Q: What is the target?

A: It is uroporphyrinogen-III synthase from Bradyrhizobium, possibly just one domain of it, and the binder is a nanobody. All structures and binding outcomes here are computed predictions, not measurements.

Q: Here is the target sequence: MVALVLARPEINSLSDLNNKNIAITEKQSASSGRVSAALMAAGAAEVQFSEVKTSAIDRLMSGEVAAAVLLASREAADLFPELAGFRTFRVPLTQKARL

And here is the starting nanobody: QVQLQESGGGLVQAGGSLRLTCALSERLSRSYILGWFRQPPGKEREFVASLFLLGGATHYTDSVKGRFTISRDNAENTLYLQMNSLKTEDTAVYYCAALDLDGPLEDEDSIYWGQGTQVTVSS

Structure prediction before any mutation:
């Protein structure tokens, strides 16, 4: 499992997400602790999650958030190798999220 | 739940062409990425190509760039893989796949898979 971070093109590293809003879908909100822990370990220690009901991707496209994030299997992550107009980060998950 | 059904596989000589078709059971929202994977004999399933429905961006594994083209027909709910200049190394079961970026993702596999179609490239 990895955390896939799909970010706007001005985001050059995970630390650029500090103090930025990051969208996560309501369906994945139970995993937000795991995602936060993984982002912190990778250098994005102060992110602000916005839970959205319909589409994190729409919020990213509108500029409302700096990134959209999801947890993905390895094969799901392969579907994201490079998307034009976005930056993609793969953040490894080494254990269950800390409380 | 979206269901996927591949067709168009078969036996073809090296240098030939095939077009794979993936029928989708419903129209998918723009939050989906569609793709093709393949499983060569005795190997693990590997990524081939993807198409992001929002904006239509595509991506290909290096070994198929310039030879394979992923596309879709939204009116027919159909994903295609055009395979040209086929090589014996392209022999595999080909799977279409769909991933909803706004869907629930857990420790289990979150990709919707078709049943696969066999492509065999002879020398």
């Amino acid at each position: 499992m990895v955390a896939l971070v799909l970010a706007r093109p001005e985001i050059n590293s995970l630390s650029d997400l500090n103090n930025k809003n990051i969208a996560i879908t309501e369906k994945q909100s139970a995993s937000s602790g795991r995602v936060s822990a993984a982002l912190m370990a990778a250098g994005a220690a102060e992110v602000q999650f916005s839970e959205v009901k319909t589409s994190a991707i729409d919020r990213l496209m509108s500029g409302e958030v700096a990134a959209a994030v999801l947890l993905a299997s390895r094969e799901a992550a392969d579907l994201f190798p490079e998307l034009a107009g976005f930056r993609t980060f793969r953040v490894p998950l080494t254990q269950k999220a800390r409380l | 739940q979206v269901q996927l059904q591949e067709s168009g596989g078969g036996l073809v000589q090296a240098g030939g062409s095939l077009r794979l078709t993936c029928a989708l059971s419903e129209r998918l929202s723009r939050s989906y990425i569609l793709g093709w994977f393949r499983q060569p004999p005795g190997k693990e399933r590997e990524f081939v190509a993807s198409l992001f429905l929002l904006g239509g961006a595509t991506h290909y594994t290096d070994s198929v760039k310039g030879r394979f083209t992923i596309s879709r027909d939204n009116a027919e709910n159909t994903l295609y893989l055009q395979m040209n200049s086929l090589k014996t190394e392209d022999t595999a079961v080909y799977y279409c796949a769909a991933l909803d970026l706004d869907g629930p993702l857990e420790d289990e596999d979150s990709i919707y898979w078709g049943q696969g179609t066999q492509v065999t490239v002879s020398s």

With each chain numbered sequentially, rather than by an antibody scheme, where is the site?

A: It centres on the target's hydrophobic L79 and F80, at the end of a helix. The binder's I33, F37, F47, S50, L99 and I111 surround that leucine, while its R30 and R45 form salt bridges with target D58 and E75. CDR3 reaches across to target Q28, S55 and L71.

Q: What does L99I/D107E/I111A do in the first trial?

A: Predicted binding is reduced. In CDR3, L99 and I111 cover target A76 and L79, and D107 pairs with target R34. The mutant has no reliable placement, so lost hydrophobic cover is only a possible cause.

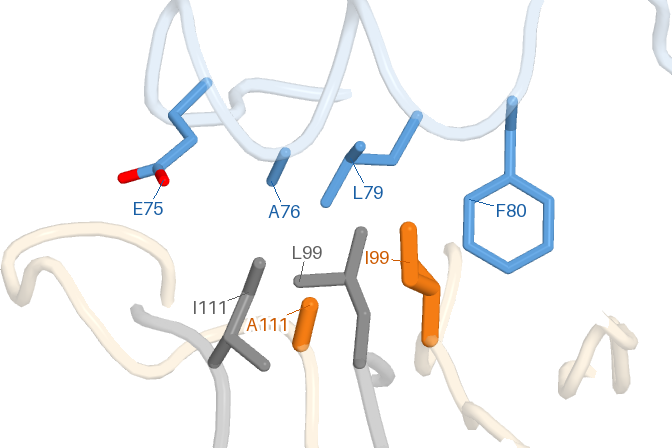
L99I and I111A beside target E75, A76, L79 and F80, with old side chains gray, new ones orange and target residues blue. In every panel, a dashed line is a polar contact in that particular model; the text follows the consensus of the predictions, so the two can differ.

Q: What about L99V/L105V/E106W?

A: Predicted binding is unchanged. The shorter V99 keeps target L79 but loses A76 and F80. Binder V105 trades target Q28 for M1 and A72, and binder W106 finds no lasting partner.

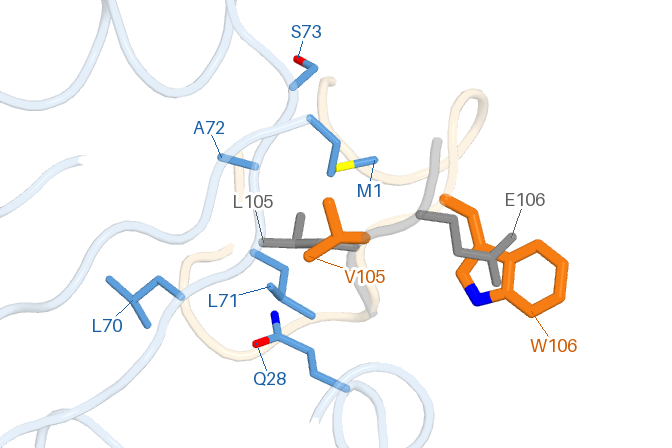
L105V and E106W near target M1, Q28, L71 and A72.

Q: And L105V alone?

A: It comes out level in the prediction. Valine touches target Q28 and L71 as leucine does, suggesting that a smaller aliphatic residue suffices. Elsewhere, binder L54 loses target M61.

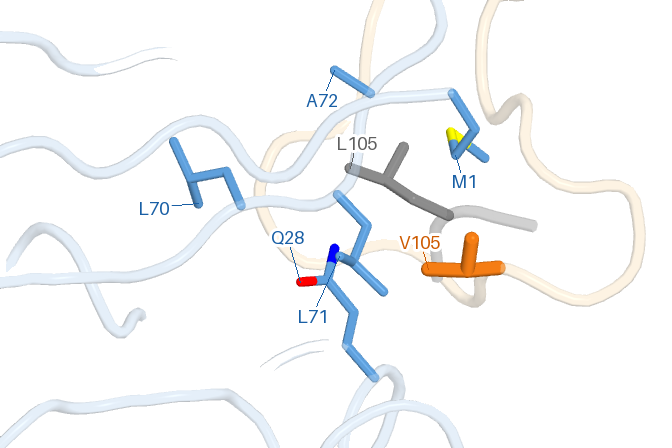
L105V with target Q28, L70 and L71.

Q: How does I33F/L99Y/D102H fare?

A: It is less likely to bind, by the model. Binder I33 and L99 lie against target L79 and F80, and binder D102 hydrogen-bonds to target S55 and A56. The rings may crowd these places, but the model offers no dependable complex to inspect.

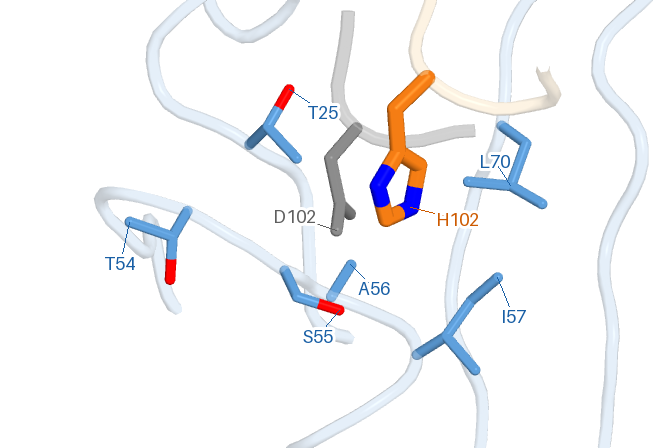
D102H among target T25, S55, A56 and I57.

Q: What happens with S31N, in CDR1?

A: Predicted binding is improved, and this becomes the current lead. Serine has no steady partner, whereas asparagine hydrogen-bonds to target D58, probably because its amide reaches farther. Binder D102 meanwhile loses its bond to the backbone of target A56.

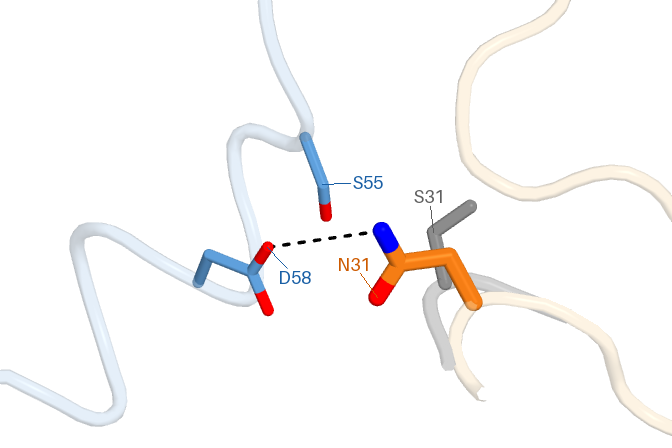
S31N beside target S55 and D58.

Q: With N31 kept, what does G56D do?

A: It makes no real difference to predicted binding. Neither residue at this CDR2 position engages the target, though elsewhere binder D109 comes near the like-charged target E75.

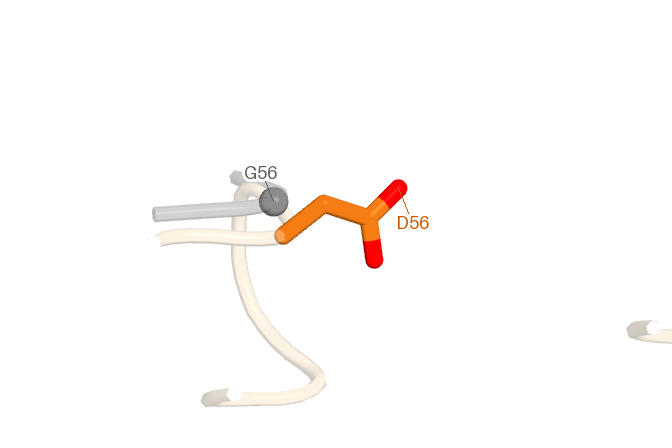
G56D, with no target residue close enough to draw.

Q: And D102N/I111F?

A: The prediction stays level. Binder N102 loses aspartate's hydrogen bond to target S55 and only grazes that loop. Binder F111 covers target E75, A76 and L79 just as isoleucine does, so the ring finds no new partner.

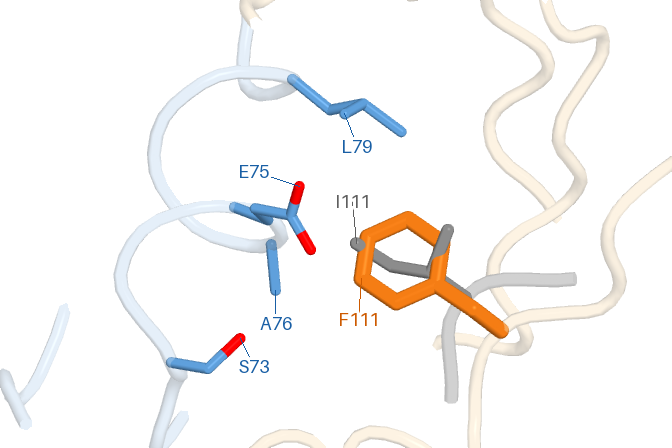
I111F against target E75, A76 and L79.

Q: What comes of L101V/D102N?

A: This design is predicted to bind more tightly and becomes the current lead. Binder V101 keeps target I57 and F80, while N102 rests on target S55 without the hydrogen bond. Binder L105 gains target F80 and a backbone-to-backbone bond with target S73. The smaller valine may let CDR3 settle differently, but neither mutation is tested alone.

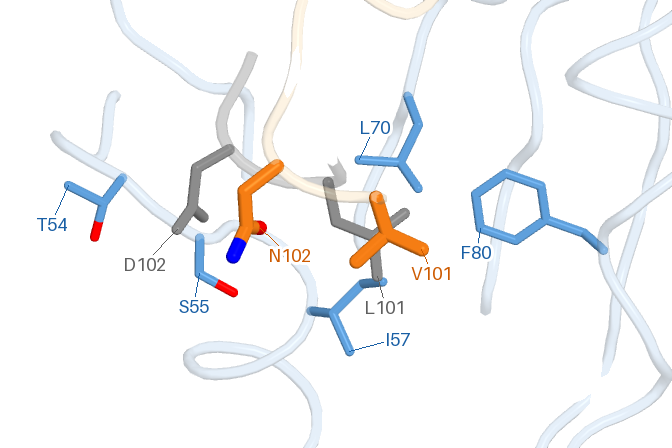
L101V and D102N near target S55, I57, L70 and F80.

Q: From there, what about G55F/L99V/S110D?

A: Predicted binding is unchanged. Unlike glycine, F55 in CDR2 reaches target I57, M61, L83 and F86, and binder D110 turns a glancing touch on target S73 into hydrogen bonds. However, binder V99 loses target A76, and binder I111 loses target L79. Gains and losses may cancel.

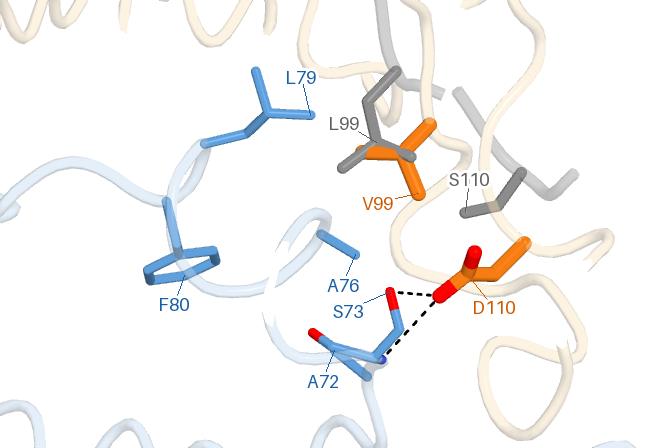
L99V and S110D with target S73, A76 and L79.

Q: How about V101E/L105W?

A: It comes out behind in the prediction. Binder E101 gains hydrogen bonds to target S55, A56 and I57 but leaves F80. Binder W105 touches only target L71, giving up leucine's packing and its backbone bond to target S73. Burying a charge may be costly, and tryptophan may not fit.

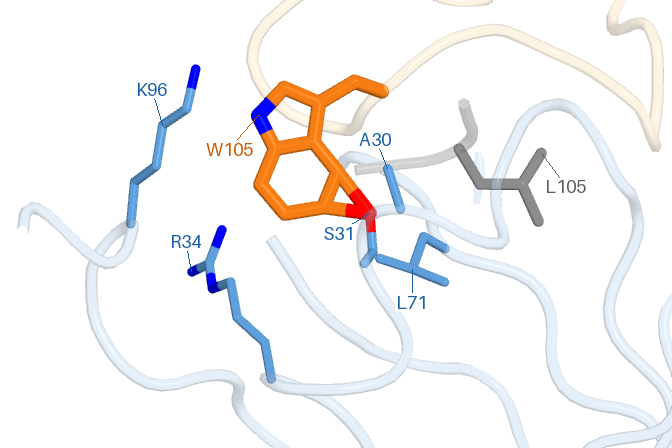
L105W near target A30, S31, R34, L71 and K96, with the old binder laid onto the new pose.

Q: And V101W/E106M/D107T?

A: It is predicted to bind more weakly. Binder W101 keeps valine's partners, M106 moves from target M1 to L70, and binder T107 only skims the surface. The binder's unmutated L105 loses target A72, S73 and F80, suggesting that the added bulk displaces the loop.

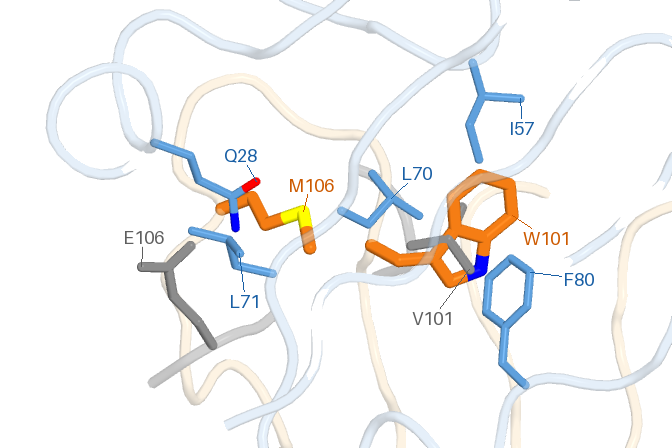
E106M and V101W near target I57, L70 and F80, with the old binder laid onto the new pose.

Q: What does I33V/S50L/I111L do?

A: Predicted binding is greatly reduced, and no trustworthy complex emerges. All three original residues touch target L79, and S50 in CDR2 also hydrogen-bonds to its backbone. Leucine lacks serine's hydroxyl and needs more room, which could disrupt this core, though the blame cannot be assigned to one mutation.

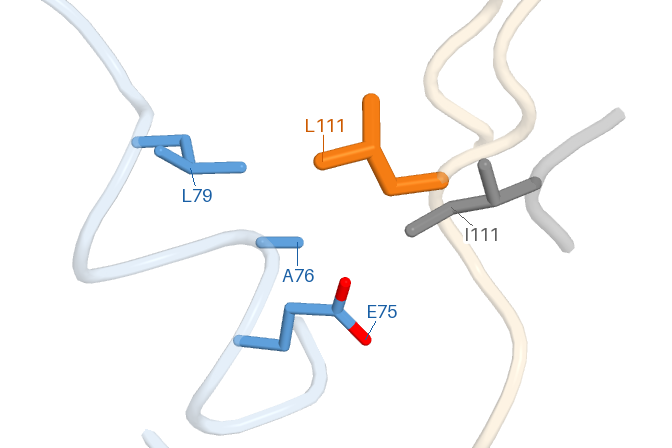
I111L beside target E75, A76 and L79.

Q: What about D107T by itself?

A: The model puts it level with the current lead. Aspartate only brushes target S73 and threonine has no stable contact, so this mutation alone is unlikely to explain the V101W/E106M/D107T result.

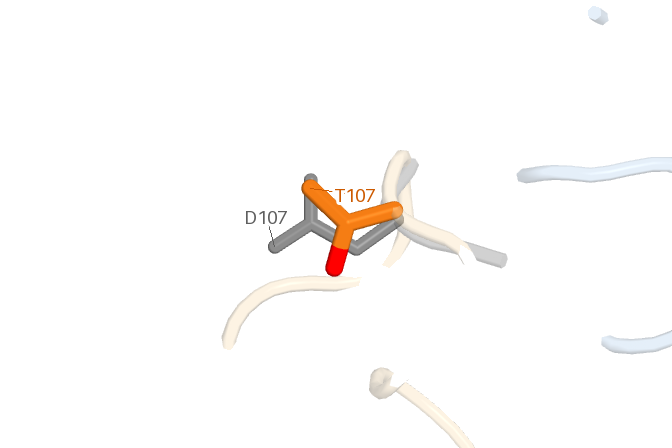
D107T, with no target residue near enough to show.

Q: And H59L/E106M?

A: Predicted binding holds steady. In CDR2, leucine sits on target P81 as histidine does. Binder M106 keeps target M1 and adds L71 and A72, but that extra packing brings no evident benefit.

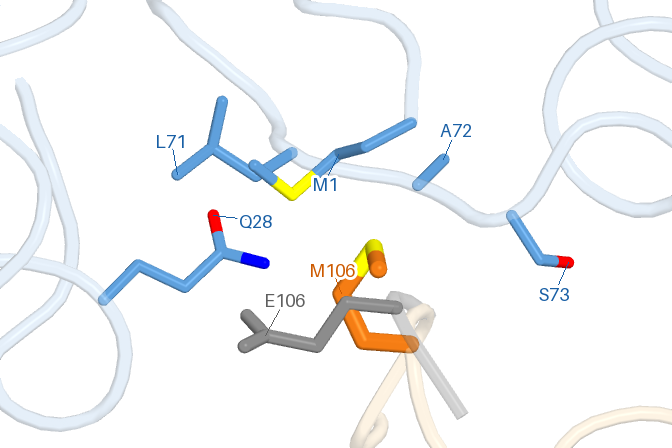
E106M near target M1, L71 and A72.

Q: How does V101F/L105Y fare?

A: It is less likely to bind, by the model. Binder F101 adds target L70, but the nanobody shifts, and its Y105 merely grazes target K27 and Q28, losing leucine's packing and backbone bond. The two rings may be too large for the loop's previous fit.

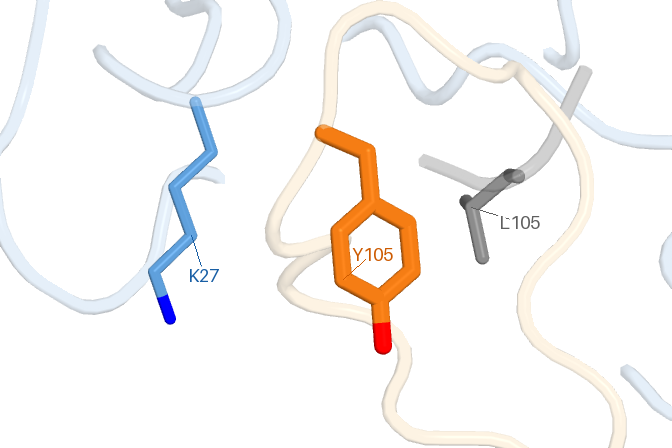
L105Y near target K27, with the old binder laid onto the new pose.

Q: What happens with L99V/N102D/S110D?

A: It comes out ahead in the prediction and becomes the current lead. Binder D110 hydrogen-bonds to the backbone and side chain of target S73, both suitable donors for a carboxylate. The restored D102 trades target S55 for T25 and a bond to the A56 backbone, while binder V99 keeps only target L79. Binder R30 also regains its salt bridge with target D58. Since L99V/S110D gives no gain alongside G55F, N102D may matter here, but it is not isolated.

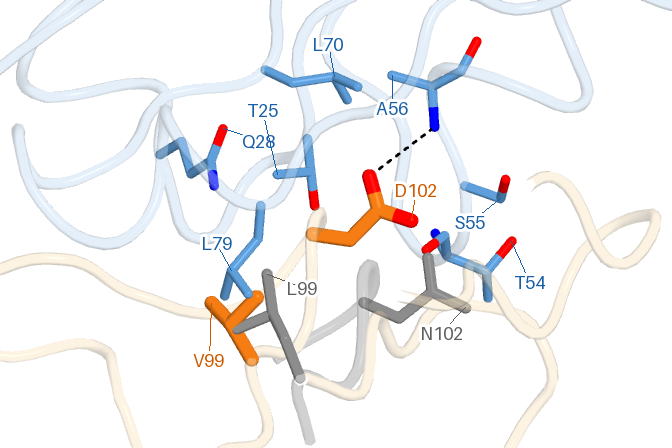
N102D and L99V with target T25, S55, A56 and L79.

Q: On that design, what does D109E do?

A: Predicted binding is unchanged. Neither acid holds on to the target, so the extra length seems irrelevant, although binder D102 picks up a hydrogen bond to target S55.

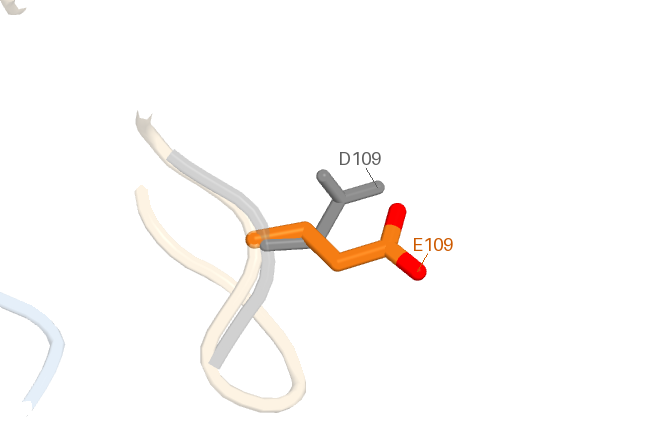
D109E, with no target residue within drawing distance.

Q: And R30S/F52Y/D102N?

A: Predicted binding is reduced. Binder S30 loses the salt bridge to target D58, and binder Y52 keeps target P81 and L83 but loses I57. Binder N102 bonds to target S55 instead of A56, and the CDR3 backbone lets go of target Q28. The lost charge pair is one plausible cause among several.

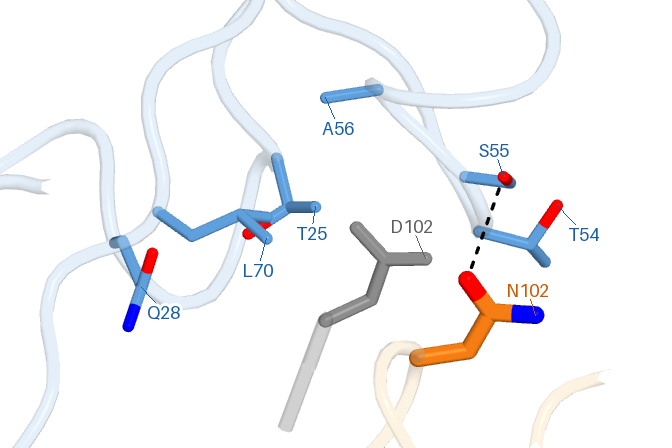
D102N among target T25, Q28, S55 and A56.

Q: Which design is best overall?

A: The one carrying S31N/L99V/L101V/S110D, with D102 restored. It is predicted to bind far more tightly than the start, with a confidently modelled interface.

Its sequence is: QVQLQESGGGLVQAGGSLRLTCALSERLSRNYILGWFRQPPGKEREFVASLFLLGGATHYTDSVKGRFTISRDNAENTLYLQMNSLKTEDTAVYYCAAVDVDGPLEDEDDIYWGQGTQVTVSS

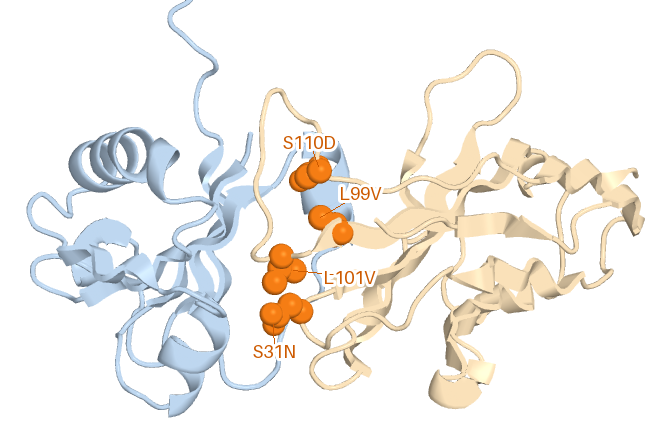
The whole final complex, with the target pale blue, the binder pale orange and side chains that differ from the start as orange spheres.

Q: So what does this target want from a binder?

A: The predictions favor a close hydrophobic fit around target L79 and F80, built from binder I33, F37, F47 and V99, with the small S50 bonding to the backbone. Binder F52 and L54 extend that cover over target I57, M61 and L83. In CDR3, they favor modest aliphatic side chains: valine at 101 and leucine at 105.

Around this core, the preferred design has polar partners: binder R30 and R45 for target D58 and E75, asparagine at binder position 31, and binder D102 and D110 for target A56 and S73.

The predictions disfavor combinations that put aromatics at binder positions 101 or 105, put a charge at 101, remove R30, or reshape I33 and S50. Those warnings rest on grouped mutations. The changes tried at binder positions 56, 59, 106, 107 and 109 bring no predicted gain, even when they add contacts.